# Nanobody substitutions against tRNA(adenine(34)) deaminase

The target is tRNA(adenine(34)) deaminase from Bacteriovoracales, and the binder is a nanobody; residues are numbered sequentially along each chain.

Target sequence: MSNQRTHLNYLAQCLDLAKAAVESGNHPFGALLVKDDRVVATSKNEVVVLHDVTAHAELRLIQKAQVELTAEELKDCTLYTSTEPCAMCSGAIYWAGISKVVYGCSTSQLFNIVKSGLFIKAEEVFFKGTRKIEVLDYSHEKKFIKIHENFWR

Starting binder sequence: QVQLQESGGGLVQAGGSLRLSCAASGRTFRILYIGWFRQAPGKEREFVATVDTMMGFIVYADFVKGRFTLSRDNAKNMVYLQMNSLKPEDTAVYYCGASKQTRGVQNEERYAYWGQGTQVTVSS

Predicted complex (target, then binder):
């Protein structure tokens, strides 16, 4: 299906979406959905402009995708995101029926820069479900943490 | 307008603890960061810690090294700075600041609202 170079290319696009979120006055998070090696939806963080603490990139992505895609089509999608989904977004990914998630920056890496009381890995949420969700961790690639290193300064 | 009021400063011996409080009132709806800065005599105001009200992330200055803990009580519009293992170099006036801007969370120039400050003095 997709190889490592293809995954990194989609993650770089998520990073561009994260930069666009910052330019719009929001937080540095971006996500996109791929089906059959084509981007079918994109999203970025909008918590500030919408004044909505739930307007995370992944949640908004799923909201947009459900308008255009059936449950069967969503099952065949891969979700790419610049940073590992939080507990809320992991739950949304699970309920959407998405079977594969690829992220650049891990929650552990982000929490070396910031602290939060709600620290839970996406796979911990997924393990509580009844379906397997494949998770690919690209956090060894240093470029995905840099946007957070610059933003929280 | 946003009003910030600090409390909890005082004199403490090295190794001791203090808990600072910041009460926020007024039009707090659009505040994105509430945090603490400090200023020692003859020095510029320096960043200590801040919390992002929309994402809940807390950022600490490097010198804190786990000695201080920032927390927030949303229901009371209160932000607290628990300071442990205090050293004489922590002696300063501590200011609560608030910002409506998303960038420059450690930059005092981004904070438009300030309290009057509370003195912390750490004796050797």
């Amino acid at each position: 299906m997709s190889n490592q170079r293809t995954h990194l290319n989609y993650l770089a696009q998520c990073l561009d979406l994260a930069k666009a979120a910052v330019e719009s006055g929001n937080h540095p998070f971006g996500a996109l959905l791929v089906k059959d090696d084509r981007v079918v939806a994109t999203s970025k963080n909008e918590v500030v402009v919408l004044h909505d603490v739930t307007a995370h990139a992944e949640l908004r992505l799923i909201q947009k995708a459900q308008v255009e895609l059936t449950a069967e089509e969503l099952k065949d999608c891969t979700l790419y995101t610049s940073t590992e989904p939080c507990a809320m977004c992991s739950g949304a990914i699970y309920w959407a029926g998405i079977s594969k998630v690829v992220y650049g920056c891990s929650t552990s890496q982000l929490f070396n820069i910031v602290k939060s009381g709600l620290f839970i890995k996406a796979e911990e949420v997924f393990f509580k479900g009844t379906r397997k969700i494949e998770v690919l961790d690209y956090s060894h690639e240093k470029k995905f943490i840099k946007i957070h290193e610059n933003f929280w300064r | 307008q946003v009003q910030l009021q600090e409390s909890g400063g005082g004199l403490v011996q090295a190794g001791g603890s203090l808990r600072l409080s910041c009460a926020a009132s007024g039009r707090t709806f659009r505040i994105l960061y509430i945090g603490w800065f400090r200023q020692a005599p003859g020095k510029e105001r320096e960043f200590v810690a801040t919390v992002d009200t929309m994402m809940g992330f807390i950022v600490y200055a490097d010198f804190v090294k786990g000695r201080f803990t920032l927390s927030r009580d949303n229901a009371k519009n209160m932000v607290y700075l628990q300071m442990n293992s205090l050293k004489p170099e922590d002696t300063a006036v501590y200011y609560c600041g608030a910002s409506k801007q998303t960038r420059g969370v450690q930059n005092e120039e981004r904070y438009a609202y300030w309290g009057q400050g509370t003195q912390v003095t750490v004796s050797s």

Every structure and every change in binding described here is computed by a model from predicted interfaces; none is measured.

## Trial 1: G104M

The G104M form of the binder is predicted to grip the target far less tightly. G104 sits in CDR3, where it only grazes target R153. M104 adds a long nonpolar side chain, yet it makes just marginal contact with target F151 and R153. Around it, the binder's R103 gains packing on F151, while F57 loses F111 and T102 loses V48. Probably the added bulk finds too little nonpolar surface to repay the disturbance, though these shifts look small for so large a loss. The parent sequence keeps G104.

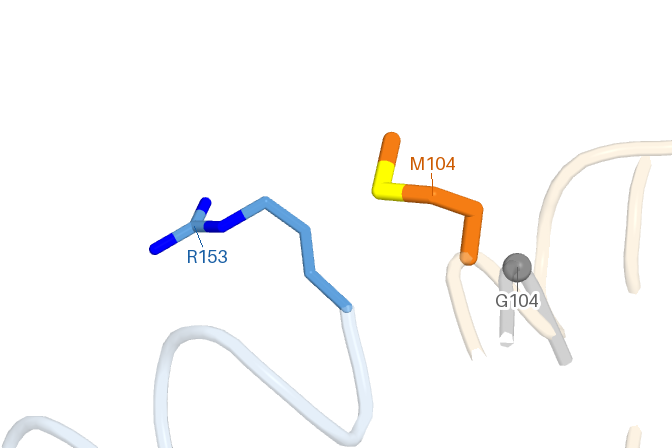
Close-up of G104M, with the old side chain in gray, the new one in orange and target residue R153 in blue. Each close-up shows one of several predicted models, with close polar atoms joined by dashes; the text follows the consensus of the predictions, so the two can differ.

## Trial 2: R103F

Were the binder to take on R103F, the predicted result would be a loss of binding. In the parent sequence, R103 in CDR3 packs on target V22, hydrogen-bonds through its side chain to the V22 backbone, and forms a salt bridge with target E23. F103 gives up all three and packs on target F151 instead. T102 also moves its packing from V48 to F151, and F57 loses F111. A likely reason is that phenylalanine has no polar group to offer this mixed polar and nonpolar edge of the target. R103 stays.

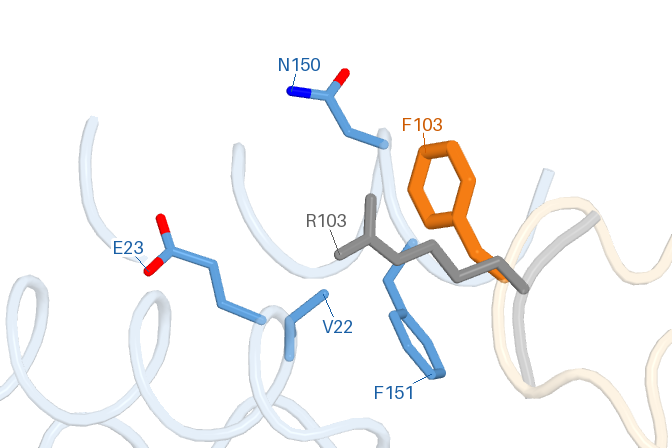
Close-up of R103F beside target residues V22, E23, N150 and F151.

## Trial 3: Q101E and V105P

Q101E with V105P against the parent sequence, predicted binding: about even. Both positions are in CDR3. Q101 has no steady contact with the target, and neither does E101. V105 packs on target W152 and shares a backbone-to-backbone hydrogen bond with target R153; P105 keeps the packing but loses that bond. Elsewhere, M55 trades H27 for V53, M54 loses V53, D52 stops packing on H27, T102 gains F151, and the backbone of G56 gains a hydrogen bond to S116. These gains and losses may roughly cancel, but the pair cannot show what either substitution does alone. Neither is carried forward.

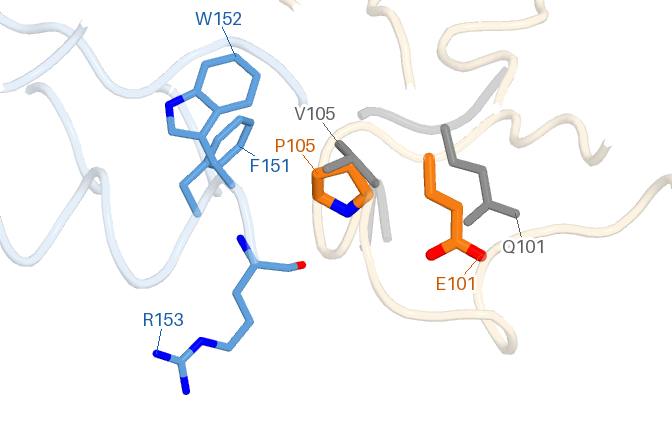
Close-up of V105P and Q101E, with target residues F151, W152 and R153.

## Trial 4: R103Q

The model says R103Q leaves the interface with the target about as strong as before. Q103 loses the salt bridge with target E23 and the hydrogen bond to the V22 backbone, but it still packs on V22 and adds packing on F151. Glutamine is uncharged yet polar, and that may be enough here, where the wholly nonpolar F103 is not. The full charge of R103 therefore looks dispensable in this setting. With no predicted gain, the parent sequence keeps R103.

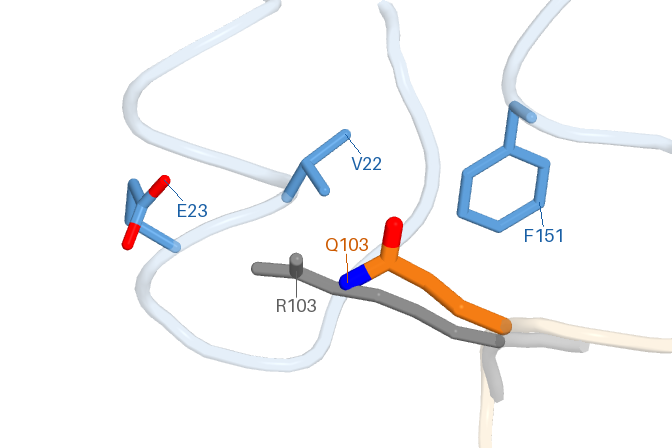
Close-up of R103Q beside target residues V22, E23 and F151.

## Trial 5: V105M and Q106Y

The binder form carrying V105M and Q106Y is predicted to grip the target far less tightly. The parent V105 packs on W152 and bonds backbone to backbone with R153. Its neighbor Q106 packs on R153 and hydrogen-bonds through its side chain to the W152 backbone. With both residues replaced, the model no longer settles on a trustworthy placement, so no new contacts can be read. Two larger side chains may crowd this end of CDR3, but the fault cannot be assigned to one of them. The parent sequence is unchanged.

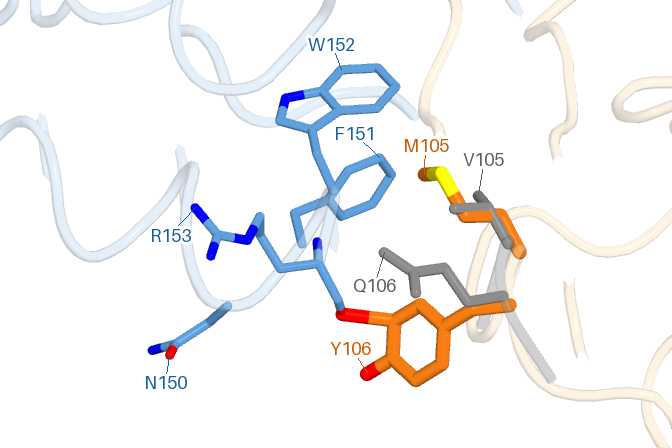
Close-up of Q106Y and V105M, with target residues N150, F151, W152 and R153.

## Trial 6: M55L and G56D

Were the binder to take on M55L and G56D, the predicted result would be an improvement in binding. Both lie in CDR2. M55 packs on target H27, F29, V47 and H56; the shorter L55 keeps H27, drops the other three and picks up W152. G56 lies loosely against K115 and S116, and D56 remains loose there while also nearing G117. F57 loses F111. The negative charge of D56 near the positive K115 is a plausible help, but the two substitutions arrive together and neither can claim the gain. Both are carried forward into a new parent sequence.

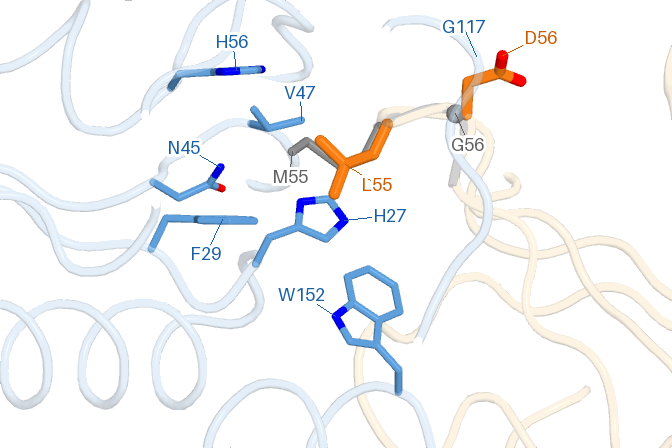
Close-up of M55L and G56D, with target residues H27, F29, N45, V47, H56, G117 and W152.

## Trial 7: F57V and V105Y

F57V with V105Y against the parent sequence, predicted binding: a large advantage to the parent. F57 in CDR2 packs on target L110, V114, S116 and W152, while V105 in CDR3 packs on W152 and bonds through its backbone to R153. For the double variant the model gives no reliable placement, so the fate of these contacts is unknown. Valine is much smaller than phenylalanine and probably fills less of the nonpolar surface around L110 and V114. How much of the loss belongs to V105Y stays open. Both substitutions are dropped.

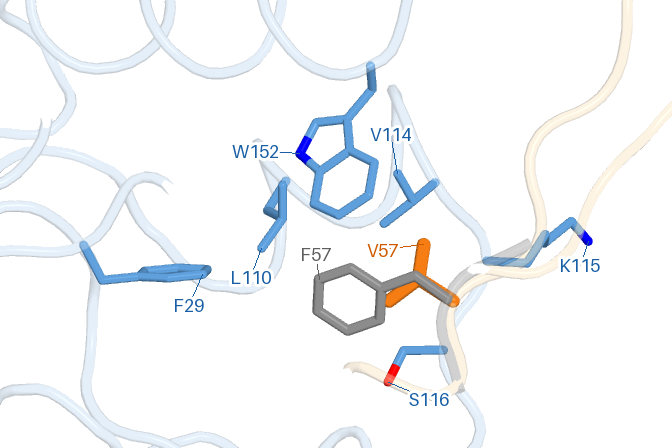
Close-up of F57V laid onto the earlier design's pose, with target residues F29, L110, V114, K115, S116 and W152.

## Trial 8: G104R

The model says G104R leaves the strength of the interface about where it was. R104 gains a backbone-to-backbone hydrogen bond with target F151, and R103 beside it begins to pack on F151 too. In exchange, T102 loses its packing on G25 and V48. The new contacts may simply pay for the lost ones. Unlike M104, this long side chain is charged, and it brings no large predicted penalty. The parent sequence keeps G104.

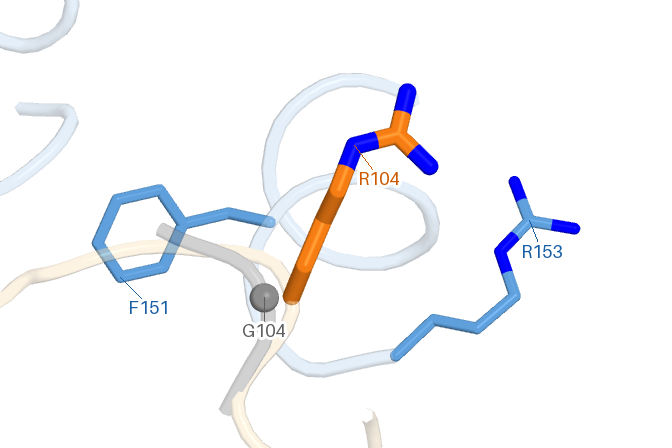
Close-up of G104R beside target residues F151 and R153.

## Trial 9: D52H

The D52H form of the binder is predicted to grip the target far less tightly. D52, in CDR2, hydrogen-bonds to target H27 and packs on both H27 and W152. With H52 in its place, the model finds no dependable arrangement of the complex. The likely reason is the loss of a negatively charged partner for H27, which a second histidine does not replace. D52 stays.

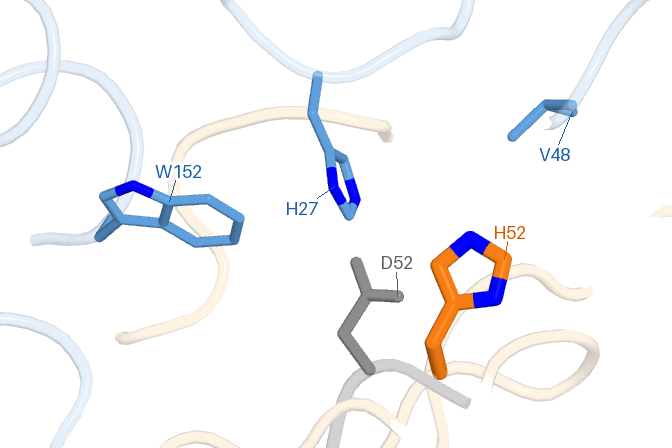
Close-up of D52H beside target residues H27, V48 and W152.

## Trial 10: T102E

Were the binder to take on T102E, the predicted result would be a large loss of binding. T102 in CDR3 packs on target G25, N26, V48 and F151. E102 keeps G25 and gains both packing and a hydrogen bond with H27, but leaves the other three. F57 also loses S116, and R103 loses its salt bridge with E23. A charged side chain probably sits poorly beside nonpolar V48 and F151, and one new hydrogen bond does not make up for it. T102 stays.

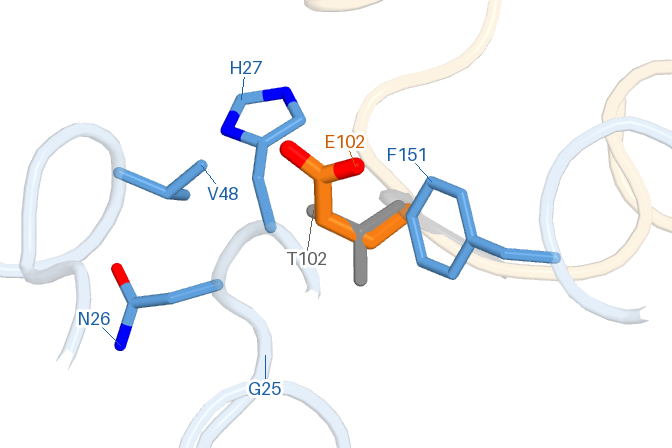
Close-up of T102E, with target residues G25, N26, H27, V48 and F151.

## Trial 11: Y33L

Y33L against the parent sequence, predicted binding: advantage to the variant. Y33 in CDR1 only skims target H27, F151 and W152, and L33 has no steady contact with the target at all. Nearby, R103 exchanges V22 for F151, and T102 loses G25 and V48. On balance contacts are lost, so they do not explain the improvement. Y33L is carried forward, joining M55L and G56D.

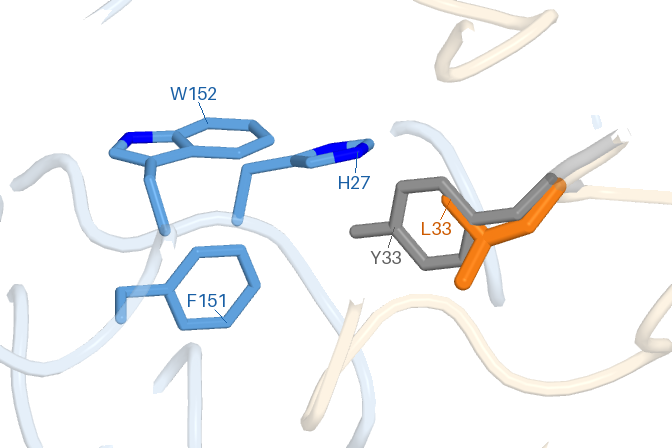
Close-up of Y33L beside target residues H27, F151 and W152.

## Trial 12: G104K

The model says G104K leaves the interface with the target about as strong as before. K104 gains a backbone-to-backbone hydrogen bond with F151, as R104 does. T102 also gains packing on F151, and Q106 gains a backbone-to-backbone bond with R153. These additions bring no predicted benefit, and the contacts do not show why. G104 remains in the parent sequence.

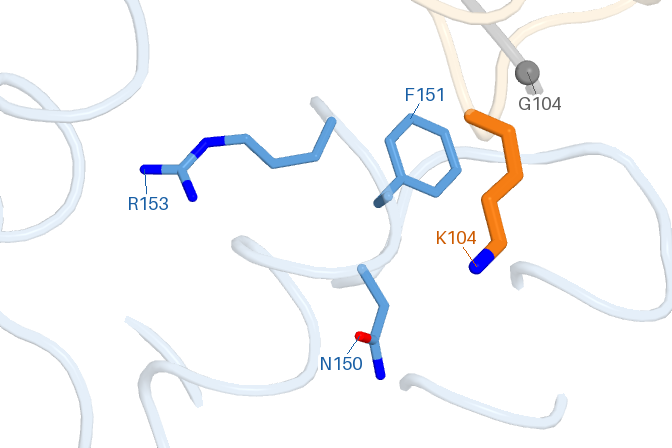
Close-up of G104K, with target residues N150, F151 and R153.

## Trial 13: V105P

The V105P form of the binder is predicted to grip the target more tightly. In this parent sequence V105 packs on W152 but no longer bonds to R153, and P105 keeps the W152 packing. Around it, T102 gains F151, R103 regains V22, and the backbone of G104 bonds to that of F151. When proline was tried earlier, alongside Q101E, it cost a backbone bond; here there is none to lose, which may be why it now helps. V105P is carried forward.

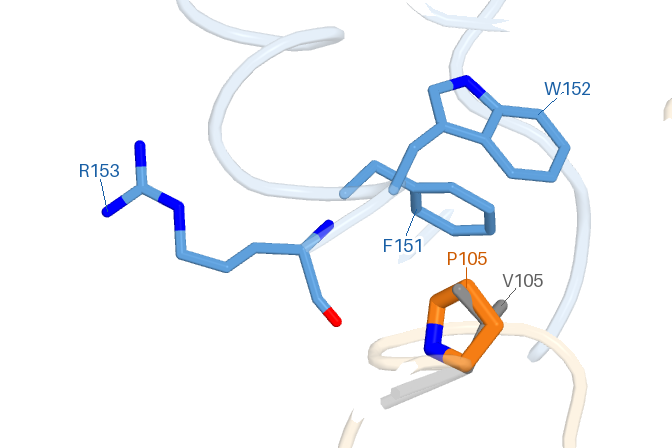
Close-up of V105P beside target residues F151, W152 and R153.

## Trial 14: F57L

Were the binder to take on F57L, the predicted result would be a loss of binding. L57 still packs on V114, S116 and W152 but no longer reaches L110. Leucine is smaller than phenylalanine and lacks its aromatic ring, so it probably covers less of this nonpolar surface. F57 stays.

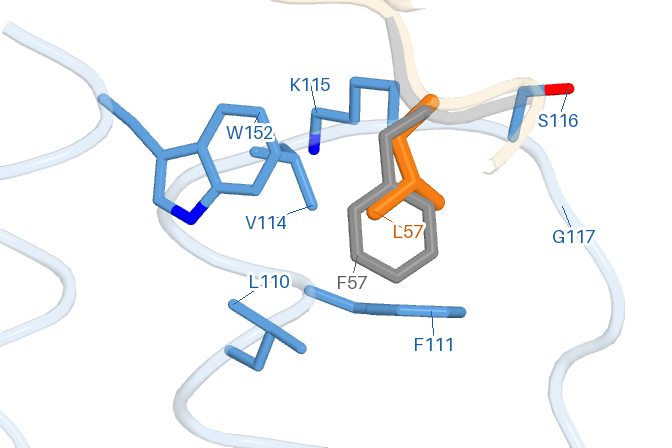
Close-up of F57L, with target residues L110, F111, V114, K115, S116, G117 and W152.

## Trial 15: L55T

L55T against the parent sequence, predicted binding: about even. L55 packs on H27 and W152, while T55 keeps only H27. The W152 contact from this position may therefore contribute little. L55 stays.

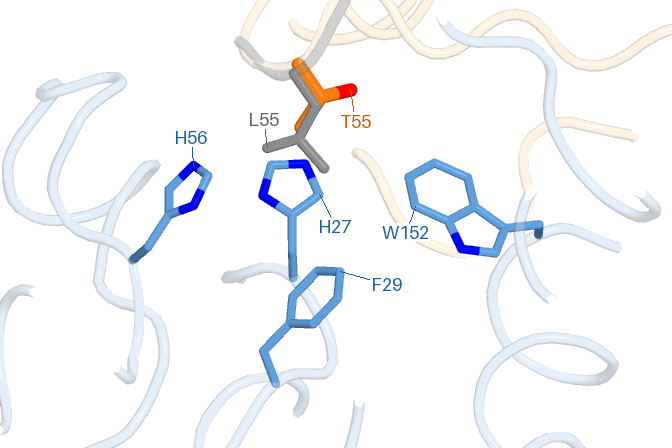
Close-up of L55T beside target residues H27, F29, H56 and W152.

## The final design: Y33L, M55L, G56D and V105P

The last parent sequence is the best of the series, and it is predicted to bind far more tightly than the starting binder.

Final binder sequence: QVQLQESGGGLVQAGGSLRLSCAASGRTFRILLIGWFRQAPGKEREFVATVDTMLDFIVYADFVKGRFTLSRDNAKNMVYLQMNSLKPEDTAVYYCGASKQTRGPQNEERYAYWGQGTQVTVSS

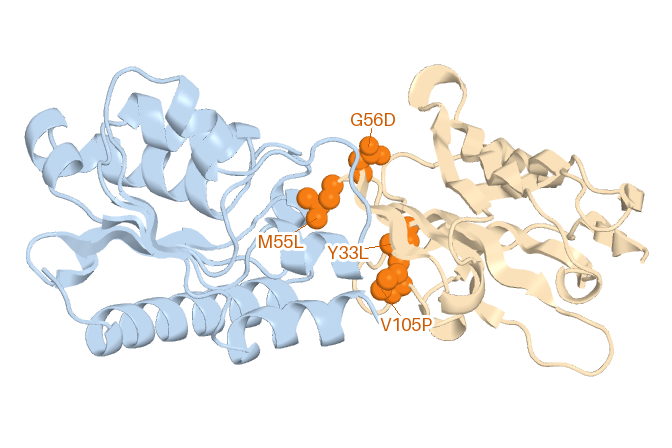
The whole final complex, with the target in pale blue, the binder in pale orange and the side chains that differ from the start as orange spheres.

## What this target wants from a binder

The predictions favor a large aromatic residue at binder position 57, set against target L110, V114, S116 and W152. Leucine there is predicted to weaken binding, and valine fails in company with V105Y. They also favor an acid at 52 to meet target H27; histidine is a poor substitute.

In CDR3, a small, uncharged T102 suits the ground between H27 and F151, and glutamate should be avoided. Position 103 appears to want a polar side chain that can also pack on V22 or F151: arginine and glutamine are predicted to serve equally, phenylalanine less well. Position 104 tolerates arginine or lysine without benefit, but not methionine. Proline at 105 packs on W152 and helps in the later background, though not when first tried with Q101E. Larger residues at 105 appear only in failed pairs, so they are suspect rather than condemned. Q106, which holds the W152 backbone and R153, is best left alone, since its only replacement came in one of those pairs.

Position 55 is more forgiving, with leucine and threonine predicted to do about equally well. D56 may help near K115, but its effect was never separated from that of M55L. Leucine at 33 is favored for reasons the contacts do not reveal.